# A minibinder against an ArsR family regulator

The target is an ArsR family transcriptional regulator from Natronorubrum, or possibly one domain of it: MASIHDNLFTALADPERRQILFDLADEPDSVNIDSPPDTIANGGNERFKRYHVHLPMLDDYGFINWYPNANAIESGPQFDEIMPVLEVLVDHRKTFPATSL

The starting design is a minibinder of 93 residues: NRKFRKFLVLALELAELALKMSTGLNAKRARALIDFLEEELRRPKDDDPGLFHAELKVAGQTITAPAIVKEDYSNDTIIDIATNILYKVFTAN

The site is largely helical. The target's Phe9, Leu12, Val85, Val88 and Leu89 offer nonpolar surface, alongside its polar His5, Asp6, Arg18, His92 and Arg93. The binder meets them mainly with helices 1 and 3. All structures and effects on binding described here come from computation, not experiment.

Each mutant is built from and compared with the working design, the best so far. Changes always refer to the binder.

## 1. Positions 13 and 14

Methionine in place of Glu13, with isoleucine in place of Leu14, is expected to reduce affinity sharply. In helix 1, Glu13 lies against the target's Val88 and hydrogen-bonds to its His92, while Leu14 touches its Leu89. The mutant cannot be placed reliably. Methionine's poor hydrogen bonding or isoleucine's different branching could be responsible.

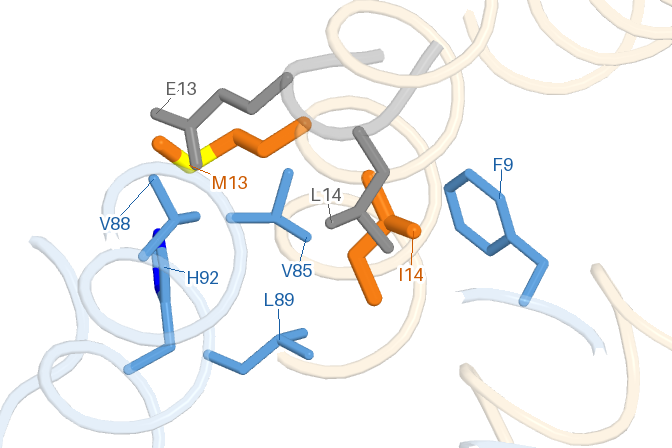
Met13 and Ile14 near the target's Val88, Leu89 and His92, with old side chains gray, new ones orange and target residues blue. These views use one predicted model apiece and draw its polar contacts as dashes; only those that persist from model to model count as bonds in the text.

## 2. Positions 26 and 83

With histidine in place of Asn26 and leucine in place of Thr83, predicted affinity is about the same. His26, in helix 2, keeps the hydrogen bond to the target's Asp6 and trades the one to His5 for Ser3. Leu83, in helix 3, gives up threonine's hydrogen bond to the target's Arg18 but adds contact with its Phe9. The binder's Leu10 also leaves the target's Leu89. Gains and losses may cancel, and neither change is kept.

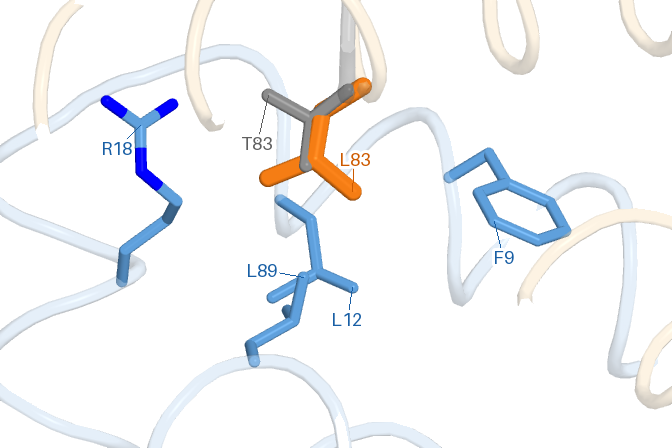
Leucine in place of Thr83, among the target's Phe9, Leu12, Arg18 and Leu89.

## 3. Position 10

Arginine in place of Leu10 is expected to make a far weaker binder. The helix 1 leucine rests on the target's Leu89 and His92, whereas the mutant has no dependable modelled position. A long, charged side chain probably suits this partly nonpolar spot poorly.

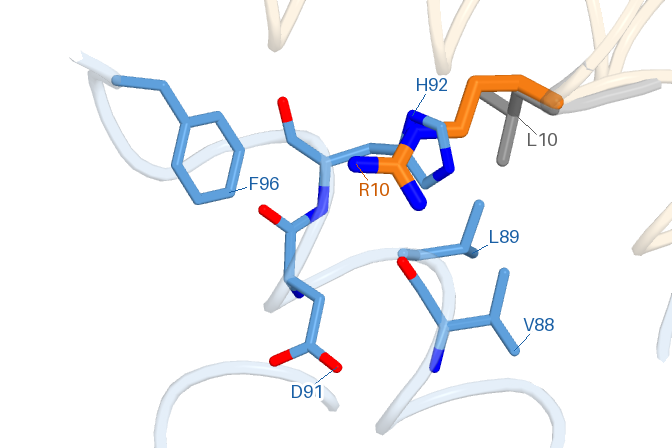
Arginine in place of Leu10, overlaid on the earlier pose near the target's Val88, Leu89 and His92.

## 4. Positions 6 and 86

Glutamate in place of Lys6 and alanine in place of Leu86 leave the prediction essentially level. Lys6, in helix 1, only grazes the target's His92 and Phe96, and glutamate settles against that Phe96. In helix 3, alanine still reaches the target's Phe9, suggesting that this contact does not require leucine's bulk. The working design stays as it is.

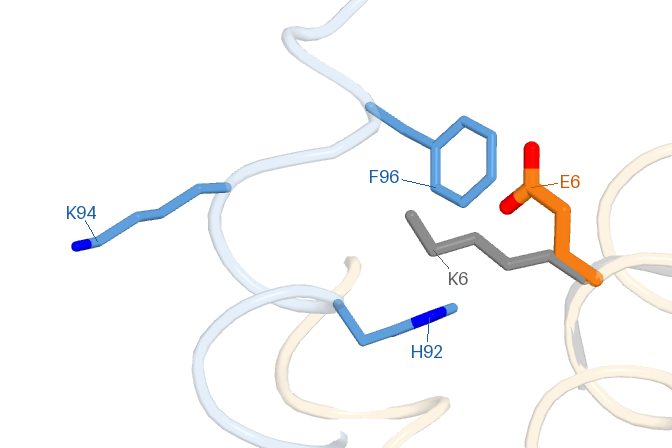
Glutamate in place of Lys6, near the target's His92, Lys94 and Phe96.

## 5. Positions 18 and 86

The mutant with isoleucine in place of Ala18 and lysine in place of Leu86 comes out far behind in the prediction. Both original residues touch the target's Phe9, from helices 1 and 3 respectively, and no trustworthy complex emerges once they are replaced. Isoleucine may crowd the ring, or lysine may bury a charge beside it.

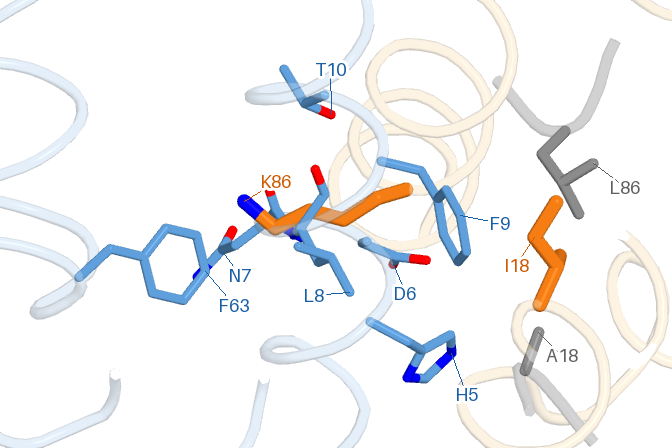
Ile18 and Lys86, overlaid on the earlier pose around the target's Phe9 and its neighbors.

## 6. Position 87

Lysine in place of Tyr87 is expected to enhance affinity. The helix 3 tyrosine covers the target's Thr10 and Ala13, while lysine lies along its Phe9 and Thr10. Elsewhere, the binder's Ile79 gains contact with the target's Arg18, and its Thr83 hydrogen-bonds to the backbone of the target's Leu12. A slender, flexible chain may let the helix seat better than a ring does. This mutant becomes the working design.

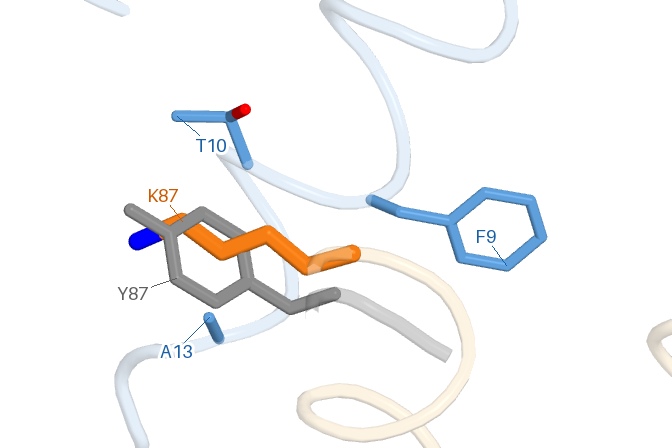
Lysine in place of Tyr87, beside the target's Phe9, Thr10 and Ala13.

## 7. Position 10

Isoleucine in place of Leu10 gives what is expected to be a weaker binder. It keeps contact with the target's His92 but loses its Leu89. That loss also occurs in mutant 2 without a net penalty, so it may not be the whole explanation. With arginine also disfavored, leucine's shape seems to matter as well as its nonpolar character.

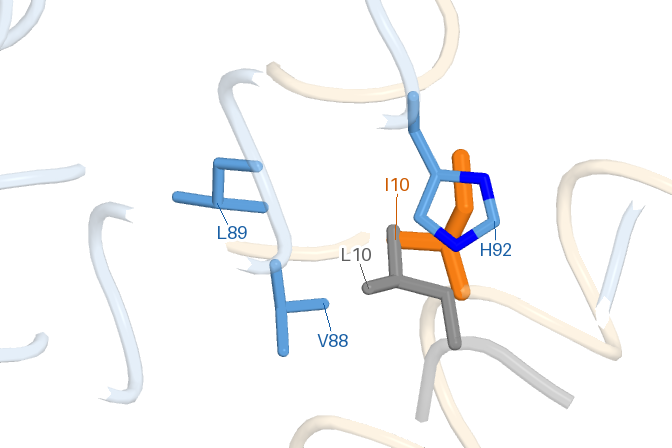
Isoleucine in place of Leu10, near the target's Val88, Leu89 and His92.

## 8. Positions 21 and 87

Tyrosine in place of Met21, together with phenylalanine in place of Lys87, is expected to reduce affinity greatly. Met21, in helix 1, brushes the target's Ile4, Leu8, Glu81 and Val85, while tyrosine meets its His5. Phe87 adds the target's Ala13, but the contacts that Ile79 and Thr83 gained in mutant 6 disappear, and the binder's Phe90 leaves the target's His5. This fits the idea that a ring at 87 unseats helix 3, though Tyr21 may contribute.

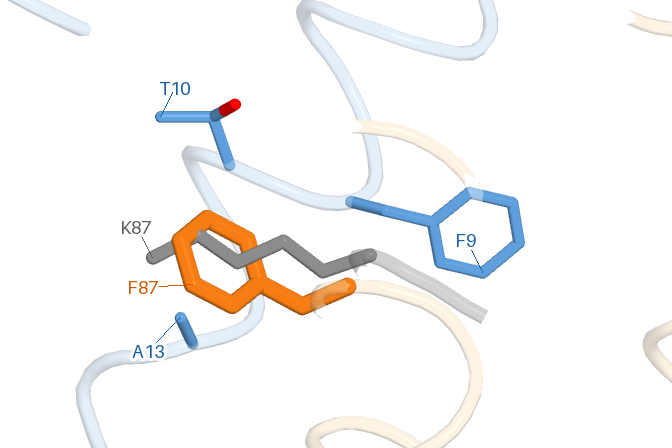
Phenylalanine in place of Lys87, beside the target's Phe9, Thr10 and Ala13.

## 9. Positions 79 and 87

With tyrosine in place of Ile79 and histidine in place of Lys87, the design falls far behind in the prediction. Ile79 sits in helix 3 among the target's Arg18, Leu89, His92 and Arg93, and Lys87 touches its Phe9 and Thr10. The mutant's placement is uncertain. Tyrosine may be too large for those close surroundings, and histidine again puts a ring at 87.

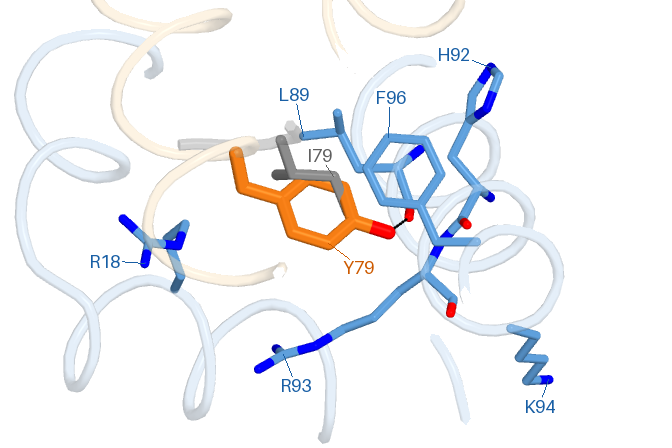
Tyrosine in place of Ile79, amid the target's Arg18, Leu89, His92 and Arg93.

## 10. Positions 4 and 21

A much weaker binder is expected from leucine in place of Phe4 and glutamine in place of Met21. Of these helix 1 residues, Phe4 has no lasting target contact and Met21 only light ones, yet the mutant yields no reliable complex. The contacts do not explain so large an effect.

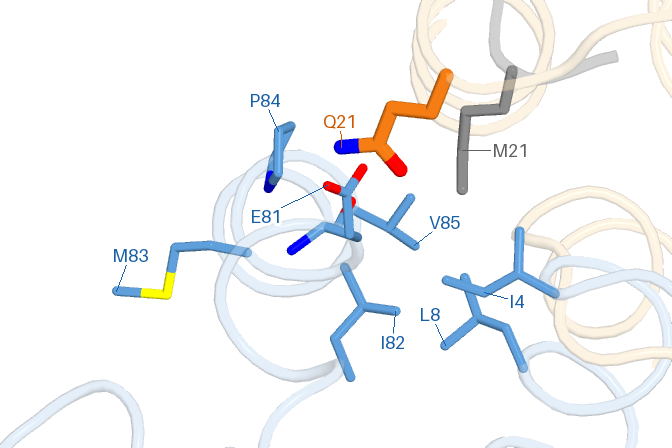
Glutamine in place of Met21, overlaid on the earlier pose near the target's Ile4, Leu8, Glu81 and Val85.

## 11. Position 13

Tryptophan in place of Glu13 is expected to reduce affinity severely. Glutamate touches the target's Val88 and hydrogen-bonds to its His92, while the mutant has no convincing modelled fit. Like methionine in mutant 1, tryptophan lacks the carboxylate, which suggests that this polar partner for histidine matters.

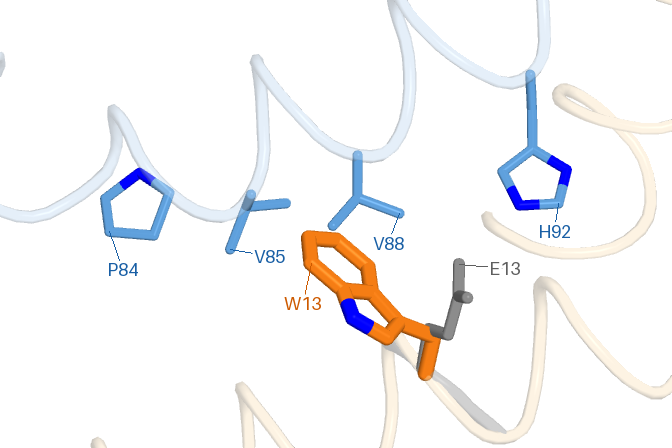
Tryptophan in place of Glu13, overlaid on the earlier pose near the target's Pro84, Val85, Val88 and His92.

## 12. Positions 26 and 75

Leucine in place of Asn26, combined with glutamine in place of Asn75, comes out far behind in the prediction. In the working design, Asn26 hydrogen-bonds to the target's Ser3 and His5. Asn75, in helix 3, lies against the target's Arg93 and bonds to the backbone of its Lys94. The mutant's arrangement is unresolved. Leucine cannot supply those side-chain hydrogen bonds, and glutamine may overreach, but their effects cannot be separated.

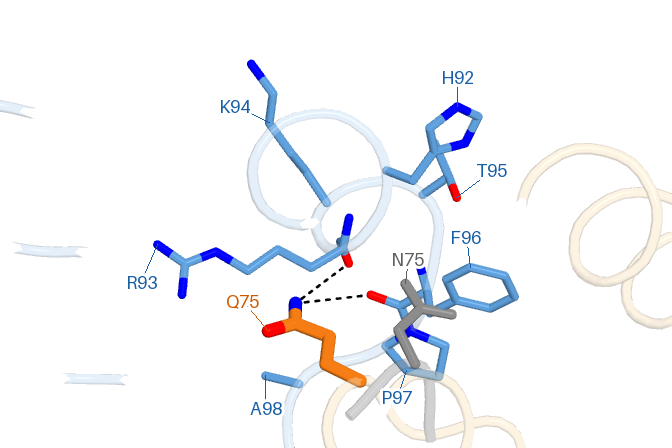
Glutamine in place of Asn75, near the target's His92, Arg93 and Lys94.

## 13. Positions 76 and 86

Glutamate in place of Asp76 and methionine in place of Leu86 are together expected to make a stronger binder. Asp76, in helix 3, only skims the target's Arg18 and Arg93, while the longer glutamate forms salt bridges with both. Met86 preserves the nonpolar contact with the target's Phe9. The extra reach is a plausible cause, although neither change is tested alone. Both enter the working design.

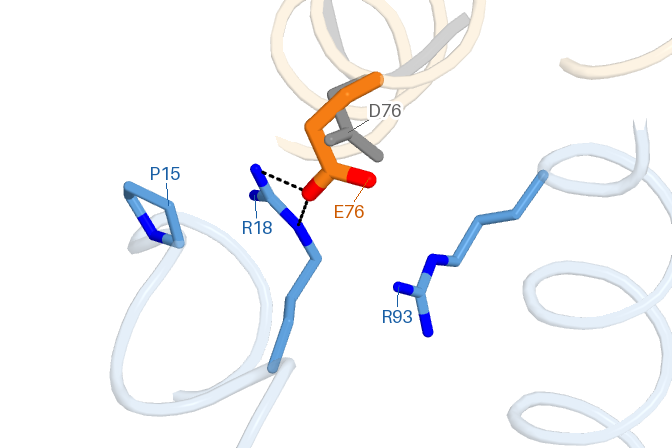
Glutamate in place of Asp76, with the target's Pro15, Arg18 and Arg93.

## 14. Position 75

Phenylalanine in place of Asn75 is expected to reduce affinity. The ring touches the target's His92, Arg93 and Phe96 but forfeits hydrogen bonds to the backbone of its Arg93 and Lys94. The binder's Lys3 and Lys6 gain contacts around the target's Phe96, while its Glu13 leaves Val88 and its Ile79 leaves His92 and Arg93. Considered alongside the glutamine mutant, this suggests that a short polar side chain fits best.

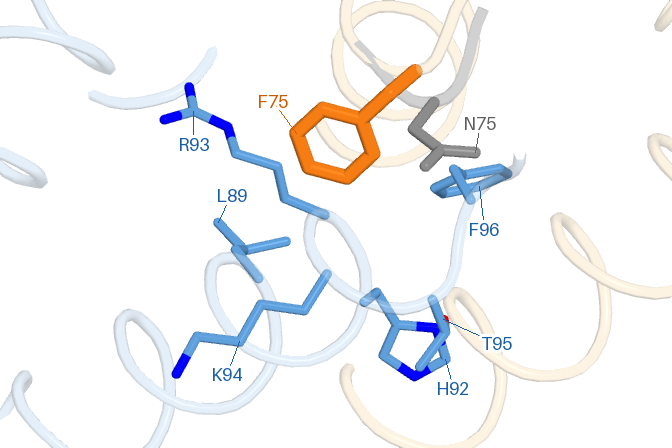
Phenylalanine in place of Asn75, near the target's His92, Arg93, Lys94 and Phe96.

## 15. Positions 1 and 26

With proline in place of Asn1 and glutamine in place of Asn26, the mutant comes out ahead in the prediction. Neither residue at the binder's N-terminus makes steady contact with the target. Gln26 retains the hydrogen bond to the target's Asp6 and drops the contact with its His5. These contacts do not account for the gain, and neither change can be credited alone. Both are carried forward.

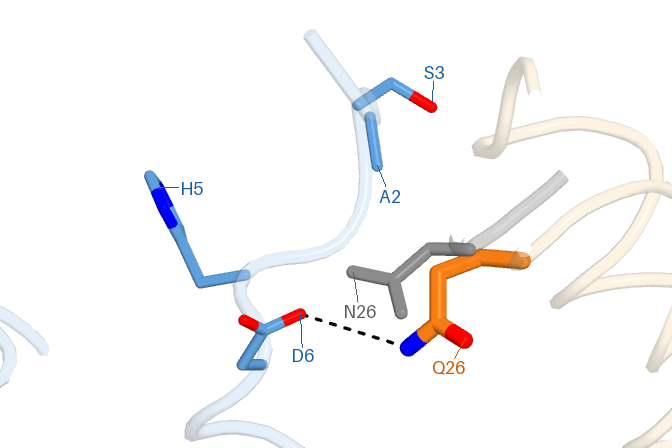
Glutamine in place of Asn26, near the target's Ser3, His5 and Asp6.

## 16. Positions 44 and 48

Leucine in place of Pro44 and serine in place of Asp48 are expected to leave affinity about unchanged. Both are loop positions with no steady target contact before or after, which probably explains the indifference. The binder's Ala18 picks up contact with the target's His5, to no evident benefit. Neither change is kept.

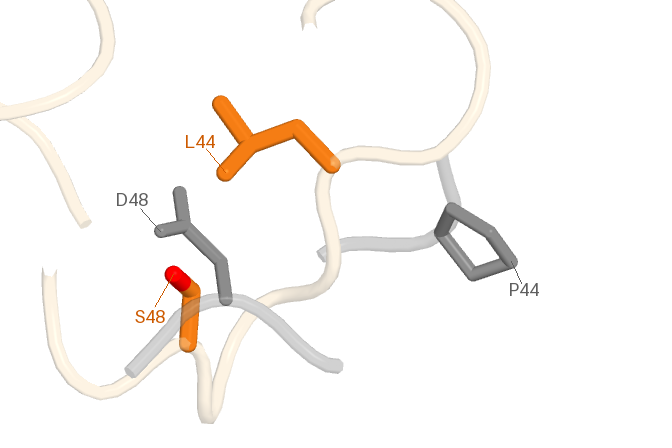
Leucine in place of Pro44 and serine in place of Asp48, with the old binder overlaid on the new pose and no target residue close enough to draw.

## What the target asks of a binder

The best design overall is mutant 15, which carries Pro1, Gln26, Glu76, Met86 and Lys87. It comes out far ahead of the start in the prediction, and its interface is modelled with confidence.

Its sequence is: PRKFRKFLVLALELAELALKMSTGLQAKRARALIDFLEEELRRPKDDDPGLFHAELKVAGQTITAPAIVKEDYSNETIIDIATNIMKKVFTAN

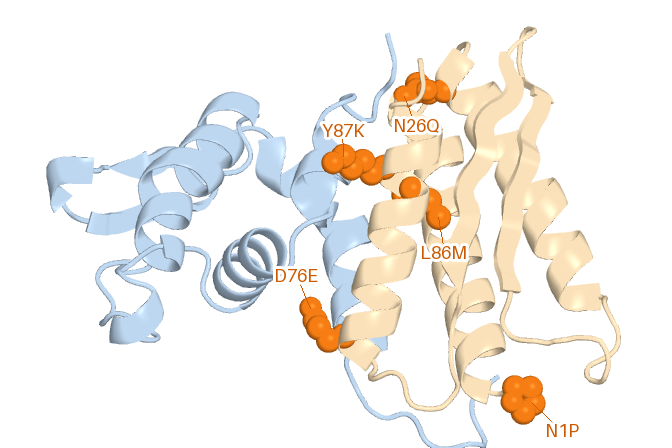
The final complex, with the target pale blue, the binder pale orange and side chains that differ from the start as orange spheres.

The predictions favor nonpolar side chains over the target's hydrophobic surface. The binder's Ala18, Met86 and Phe90 surround the target's Phe9, and its Leu14, Leu17 and Ile79 cover the stretch from the target's Pro84 to Arg93. Leucine is preferred at binder position 10, beside the target's His92, and flexible lysine at 87, along the target's Phe9, Thr10 and Ala13.

The favored designs also match the target's polar groups. Its Arg18 is met by the binder's acidic Glu76 and Asp80, and by Thr83, which also bonds to the target's Leu12 backbone. The target's His92 pairs with the binder's Glu13, its Arg93 and Lys94 backbone with the short amide of Asn75, and its Asp6 with a hydrogen-bonding residue at 26, here glutamine.

The predictions argue against arginine or isoleucine at binder position 10, tryptophan at 13, phenylalanine at 75 and tyrosine at 87. More tentatively, because the evidence comes from paired changes, they discourage other rings at 87, added bulk at 18 or 79, a charge at 86, leucine at 26 and replacement of Met21.